Q: The target is a bacterial dinitrogenase iron-molybdenum cofactor biosynthesis domain-containing protein: MKIAVTSQNRRNITEHAGKCRKFWIYDIEQNRISGRTLLELPIEQSFHQSPPQQAHPLDTVQVLIAGSMGPGLQQRLAAKGIIALVTAETDPDQAVAAYLQGTLSPRGVACTHDHGHDDAHPHAHDH

The starting binder is a nanobody: QVQLVESGGGLVQPGGSLRLSCVASGFTSNIMLSNWFRQAPGKEREFVAGVLRYNGNLYYADSVKGRFTVSRDDAKNTVYLQMNSLKPEDTGVYYCKRRLALPPDSLWGQGTQVTVSS

Predicted complex (target, then binder):
């Protein structure tokens, strides 16, 4: 099993998965992290630059974790059977460990809702 | 072993409706991603719709947006595809593919035929 985490700066889980070129690839054996490797994509193979129907280097992962991801990319990955997760966690090791324990929290839409009157701020809601 | 069984296919006229079901039988601890695919004769299998349990996100191919709705009933381990305003180009075998969170095994159903013709 392989889990990809967006990490453009190689330290944290980074936002904007479609433009990201650096990923930590975690190898999972017997529900444990057995290792990780940095994958760096050529710019033309970022999700933003690559055609959705073309084979992609990340097609072999089962899970992809990012700090943010556009709805088009989320659908592209889901259609390939990849579990695409958006999280507020910033530590790649912690996010992968939490996924394996079933405790990784999504980046919640509830964090963007206010039950009081909100002045005219249109919130972009994820689906 | 977990098995998926699709049902609800059939022959309908253009403009008609069908509801497909995909039931997971056996022990399932954590189905995370549930997708519908379809395959017309002589064509490659294509994504239709899906749902991610993690956050409840729904996904639809452009060709079915506004006409099809995916939903789930977790108590029954079932995912549904409500198909409205059916067109001849919707004809094909509809497959359910579901992925577990851990281990991330994928399961395929055997498919159900949908035929839309006058």
């Amino acid at each position: 099993m392989k889990i990809a985490v967006t990490s453009q700066n190689r330290r944290n889980i980074t936002e904007h998965a479609g433009k990201c070129r650096k990923f930590w690839i975690y190898d999972i054996e017997q529900n444990r992290i057995s290792g990780r490797t940095l994958l760096e994509l050529p710019i033309e193979q970022s999700f933003h630059q690559s055609p959705p129907q073309q084979a992609h280097p990340l097609d072999t992962v089962q899970v992809l974790i990012a700090g943010s991801m556009g709805p088009g990319l989320q659908q592209r990955l889901a259609a390939k059977g990849i579990i695409a997760l958006v999280t507020a966690e910033t530590d790649p090791d912690q996010a992968v460990a939490a996924y394996l324990q079933g405790t990784l929290s999504p980046r919640g839409v509830a964090c963007t809702h206010d039950h009081g009157h909100d002045d005219a701020h249109p919130h972009a809601h994820d689906h | 072993q977990v098995q998926l069984v699709e049902s609800g296919g059939g022959l309908v006229q253009p403009g008609g409706s069908l509801r497909l079901s995909c039931v997971a039988s056996g022990f399932t601890s954590n189905i995370m991603l549930s997708n519908w695919f379809r395959q017309a004769p002589g064509k490659e299998r294509e994504f239709v719709a899906g749902v991610l349990r993690y956050n409840g996100n729904l996904y639809y191919a452009d060709s079915v947006k506004g006409r099809f709705t995916v939903s789930r009933d977790d108590a029954k381990n079932t995912v549904y595809l409500q198909m409205n305003s059916l067109k001849p180009e919707d004809t094909g075998v509809y497959y359910c593919k579901r992925r577990l969170a851990l281990p991330p095994d994928s399961l395929w159903g055997q498919g159900t035929q949908v035929t839309v013709s006058s």

How does it sit?

A: All structures and outcomes here are predictions, with no binding measurements behind them. Numbering is sequential along each chain, not by an antibody scheme.

The binder's Leu33, Asn35, Phe47 and Tyr59 meet a target helix bearing Gln74, Gln75, Ala78 and Ala79. Tyr54 of CDR2 lies against the target's Leu85, Ser105 and Pro106, while CDR3 reaches its Gln62, Ile83, Tyr99 and Leu100.

Q: What does the first step, N55M/L102G, do?

A: Computed binding goes down sharply. The binder's Asn55 only grazes target Pro106, but Leu102 rests against target Met1 and Leu100. The variant cannot be placed reliably. Glycine may cost hydrophobic contact and loosen CDR3, though neither substitution is tested alone.

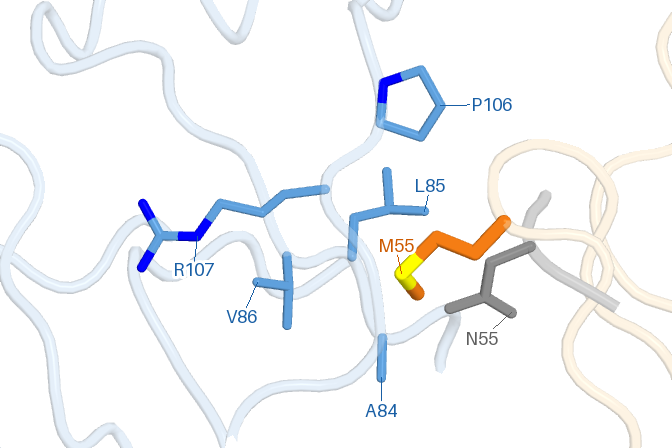
N55M, with the old side chain gray, the new one orange, and target residues including Leu85 and Pro106 blue. The close-ups each come from a single predicted structure, whose polar contacts are dashed; some don't hold up in repeat predictions, and the text doesn't count them.

Q: And Y54F/A101V?

A: It ranks worse than the start. Phe54 keeps the ring contacts and adds target Leu104, but loses tyrosine's hydrogen bonds to the target backbone at Val86 and Ser105. In CDR3, Val101 leans on target Tyr99 where Ala101 makes a backbone hydrogen bond. Either loss could matter.

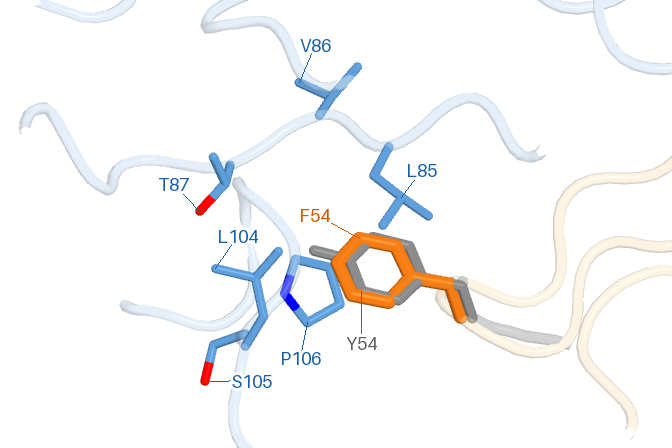
Y54F beside target Leu85, Val86, Ser105 and Pro106.

Q: What about N35H/Y54W?

A: This ranks far worse, with no dependable binding geometry. Asn35 of CDR1 hydrogen-bonds to the backbone of target Ala78, and Tyr54 meets a target strand and loop. Both replacements are bulkier, so crowding at either site is plausible.

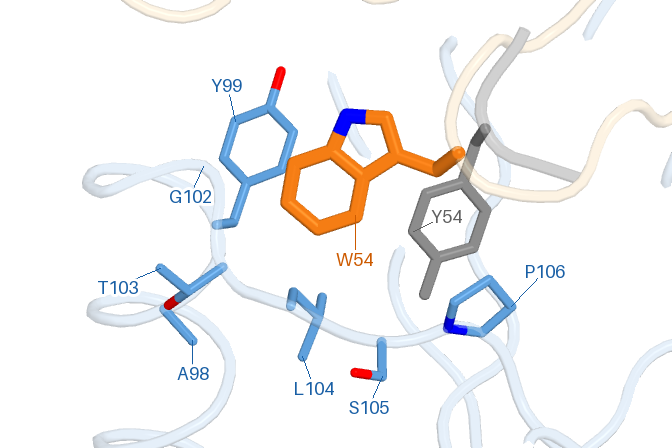
Y54W with target Tyr99, Leu104 and Pro106.

Q: How does N57S/P103S fare?

A: Computed binding goes up, making this the running best. Ser57 gives up asparagine's hydrogen bond to target Gln74, and Ser103 just brushes target Met1 and Gln62, where proline has no lasting contact. The binder's Asn55 settles against target Pro106, while Tyr54 loses its bond to target Val86. These contacts do not readily explain the gain.

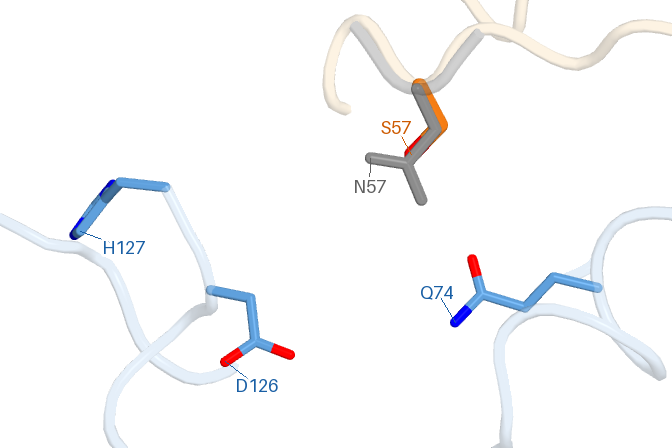
N57S near target Gln74.

Q: What happens with Y54F/N55D on top of that?

A: It ranks better, and both substitutions carry forward. Phe54 keeps tyrosine's contacts with target Leu85, Leu104, Ser105 and Pro106, minus the hydrogen bond to Ser105. Asp55 meets target Pro106 as asparagine does, but adds a negative charge. The hydroxyl thus seems dispensable here, and the earlier drop with Y54F may reflect A101V or the different background.

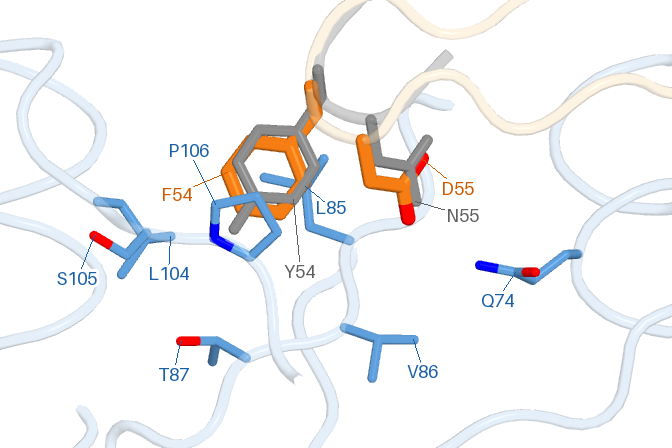
Y54F/N55D with target Leu85, Leu104, Ser105 and Pro106.

Q: In CDR3, what comes of L100M/L102M?

A: Computed binding is about level, so the running best stays. Binder position 100 only skims target Ile83 either way. Met102 keeps leucine's contact with target Leu100 and adds Tyr99, suggesting that another flexible hydrophobic side chain serves as well.

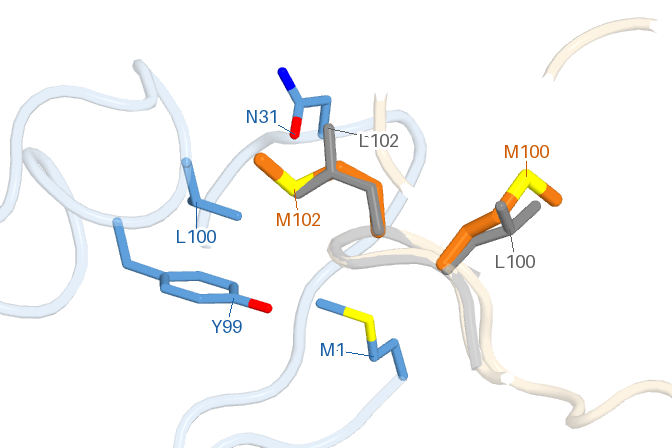
L100M/L102M with target Met1, Tyr99 and Leu100.

Q: And R99N/L100F?

A: It ranks about the same and is not kept. Asn99 preserves arginine's hydrogen bond to the backbone of target Gly81 but lets go of Gln62 and Ile83, while Phe100 stays peripheral. New contacts, from binder Phe37 to target Ala79 and binder Pro104 to target Gln62, may compensate.

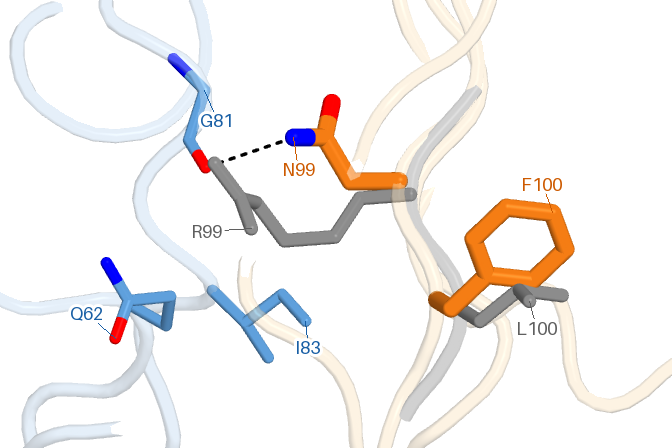
R99N/L100F with target Gln62, Gly81 and Ile83.

Q: What does L33T/F54M do?

A: Computed binding falls steeply, and the placement becomes uncertain. In the running best, Leu33 covers target Ala78 and Gly81. Threonine is shorter and more polar, and methionine lacks the flat ring of Phe54, so both hydrophobic patches may suffer.

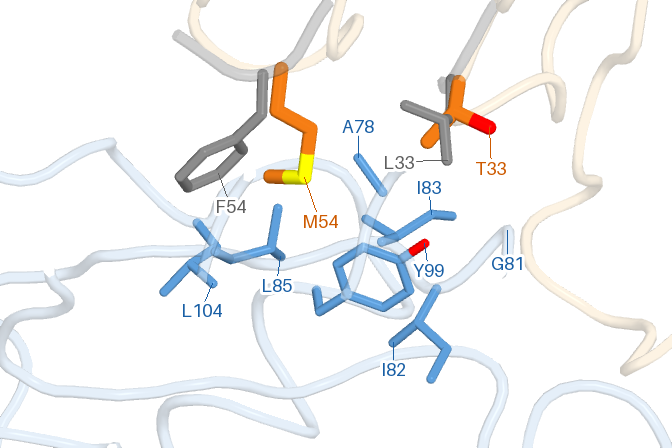
L33T/F54M laid onto the earlier design's pose, with target Ala78, Gly81 and Leu85.

Q: How about Y59L/A101M?

A: It ranks far worse, without a trustworthy pose. The binder's Tyr59 lies along target Gln74, Gln75 and Ala78, a stretch of helix that leucine may cover poorly. Methionine could also disturb the backbone hydrogen bond from binder position 101 to target Tyr99.

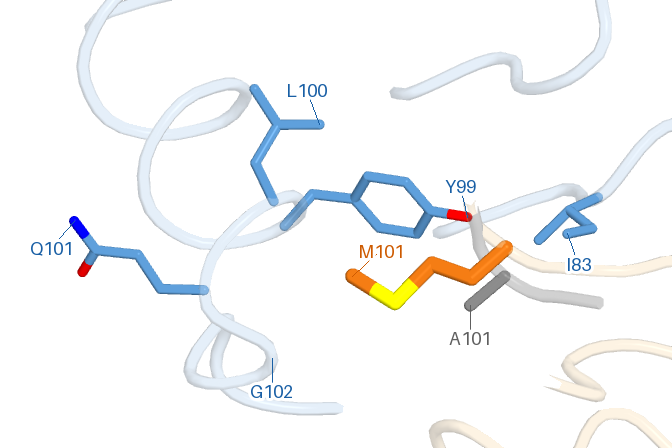
A101M with target Ile83, Tyr99 and Leu100.

Q: Where does R99G/L102F land?

A: Far below the running best. Gly99 loses arginine's hold on target Gln62, Ile83 and Gly81, whereas Phe102 still meets target Leu100 and adds Tyr99. That points toward glycine as the cause, without isolating it.

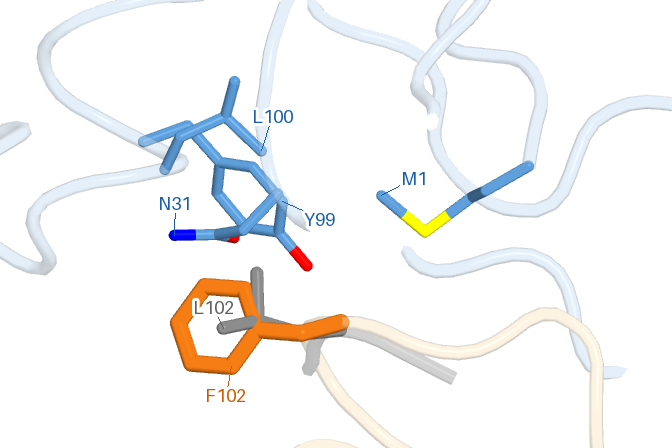
L102F with target Met1, Tyr99 and Leu100.

Q: And D55F/R99L?

A: Computed binding goes down heavily, and the binder shifts. Phe55 spreads from target Pro106 onto Leu85, Leu104 and Ser105, while Phe54 loses Leu85 and Leu104, as though the rings compete. Leu99 touches target Gly81, but its side chain cannot hydrogen-bond there as arginine's can.

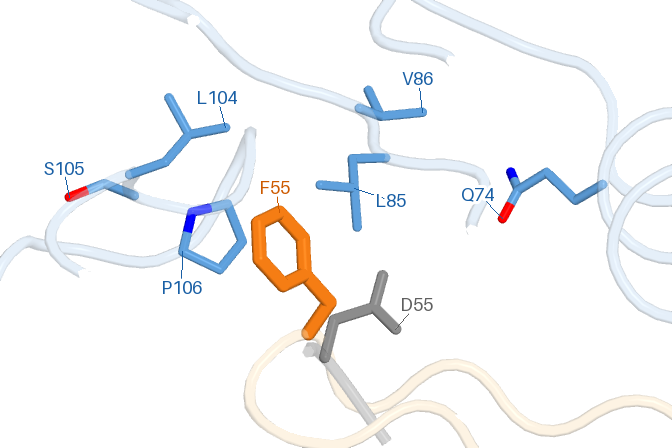
D55F with target Leu85, Leu104, Ser105 and Pro106.

Q: What follows from L33N/F54Q?

A: The design ranks far worse and finds no convincing position. Polar amides replace the hydrophobic groups facing target Ala78 and Leu85. Burying an amide without hydrogen-bond partners is costly, which may account for the result.

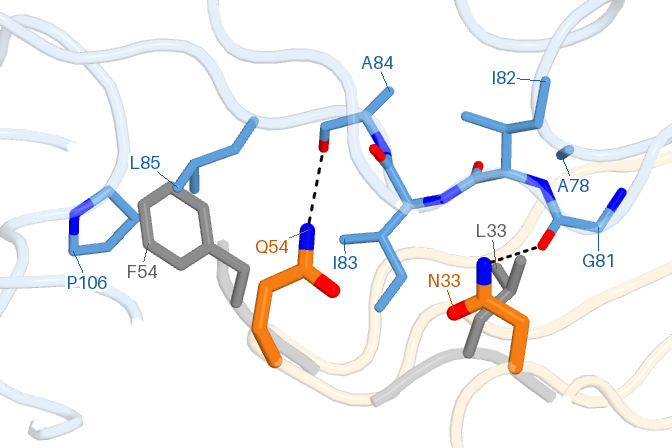
L33N/F54Q with target Ala78, Gly81, Leu85 and Pro106.

Q: How does I31T/F54L compare?

A: Computed binding drops a long way, leaving the new contacts unclear. The binder's Ile31 has no stable target contact, so suspicion falls on losing the Phe54 ring, although Thr31 could alter the shape of CDR1.

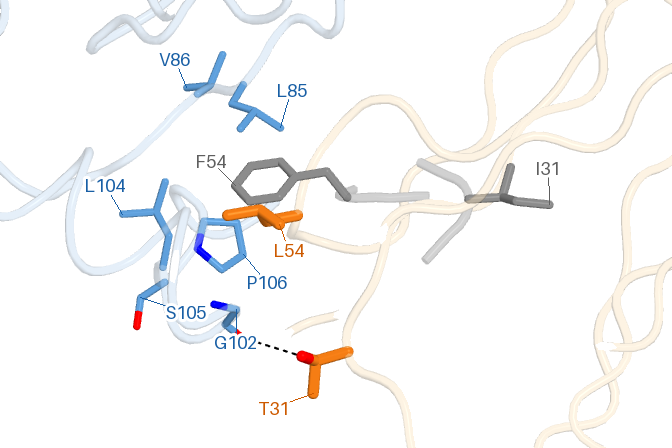
I31T/F54L with target Leu85, Leu104 and Pro106.

Q: What about F54L/Y59T?

A: This too ranks far worse, with its placement in doubt. The binder loses the rings facing target Leu85 and the Gln75 helix, and the smaller replacements probably cover less of each surface.

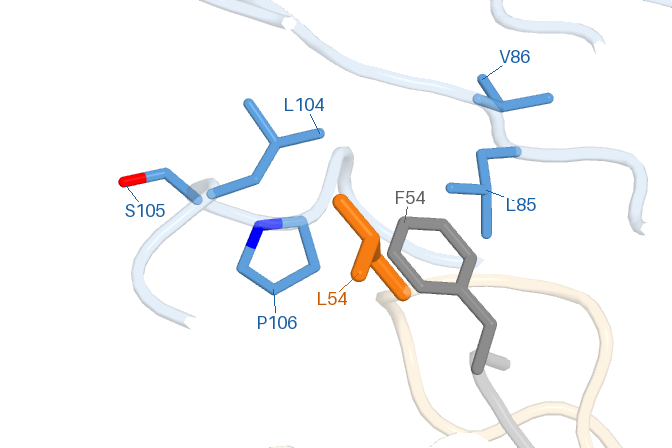
F54L with target Leu85, Leu104, Ser105 and Pro106.

Q: And Y59G/P104Y?

A: Computed binding goes far down, and no reliable complex emerges. Glycine strips away the side chain lying along the target helix. The binder's Pro104 only grazes target Met1 and Gln62, but replacing it might reshape CDR3.

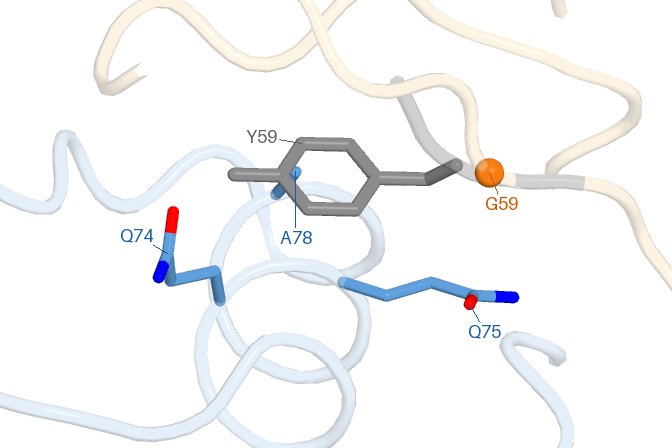
Y59G with target Gln74, Gln75 and Ala78.

Q: What does Y59D/A101L give?

A: A far worse rank and an unresolved pose. Aspartate puts a short, charged group where tyrosine covers target Ala78, and leucine may crowd the binder backbone's approach to target Tyr99. Their effects cannot be separated.

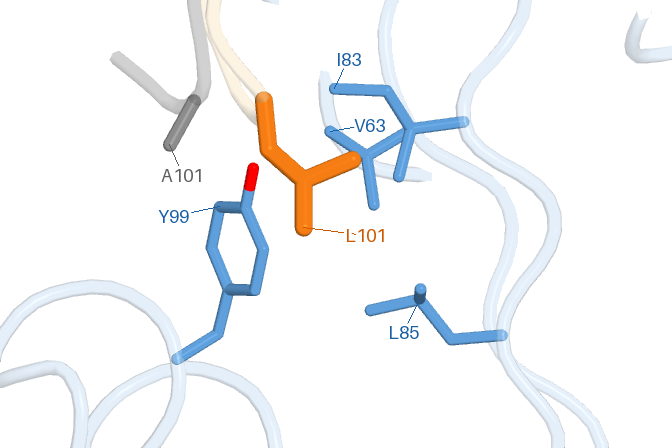
A101L laid onto the earlier design's pose, with target Val63, Ile83, Leu85 and Tyr99.

Q: In CDR2, how does L52V/F54M do?

A: It ranks far worse. Val52 loses leucine's contact with target Leu85, and Met54 keeps target Leu85 and Pro106 but not Leu104 or Ser105. A new hydrogen bond from binder Tyr59 to target Gln74 apparently cannot offset the thinner coverage.

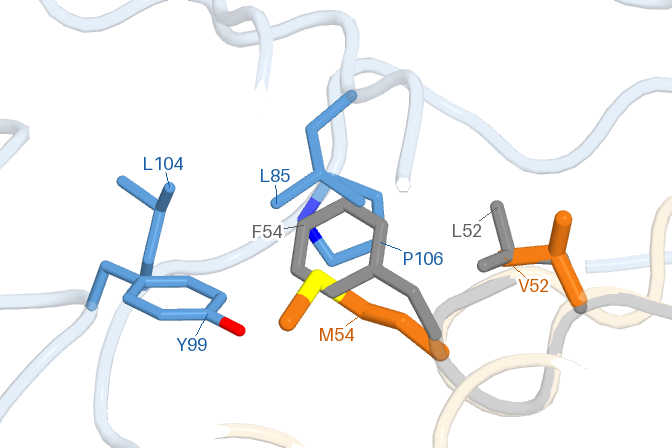
L52V/F54M, with the old binder laid onto the new pose, beside target Leu85, Leu104 and Pro106.

Q: Which design is best overall?

A: The one carrying Y54F/N55D/N57S/P103S, which ranks far better than the start and has a confidently predicted interface: QVQLVESGGGLVQPGGSLRLSCVASGFTSNIMLSNWFRQAPGKEREFVAGVLRFDGSLYYADSVKGRFTVSRDDAKNTVYLQMNSLKPEDTGVYYCKRRLALSPDSLWGQGTQVTVSS

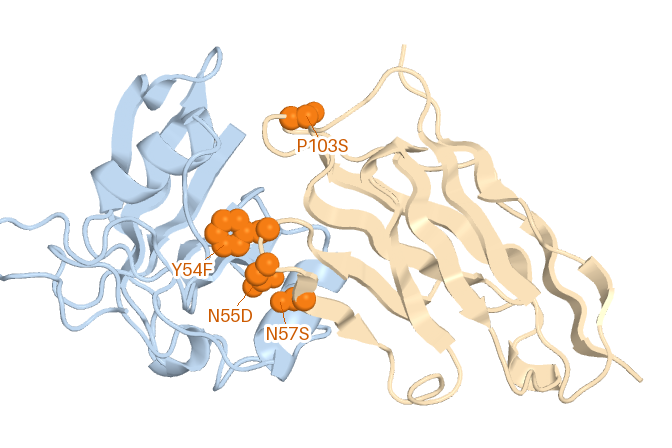
The final complex, with the target pale blue, the binder pale orange and the side chains that differ from the start as orange spheres.

Q: What does this target want from a binder?

A: Substitutions come in pairs, so preferences at single positions are inferred. The predictions favor Phe54, supported by Leu52, on the target's patch around Leu85, and Tyr59 and Leu33 along its helix. They favor a small polar or acidic residue at binder position 55, a hydrogen-bond donor at 99 for target Gly81, alanine at 101 and a hydrophobic side chain at 102. Serines at 57 and 103 are favored together for unclear reasons, and position 100 looks tolerant.

They argue against removing the rings at 54 or 59, making 33 polar, placing bulky hydrophobic groups at 55 or 101, and putting glycine at 99 or 102.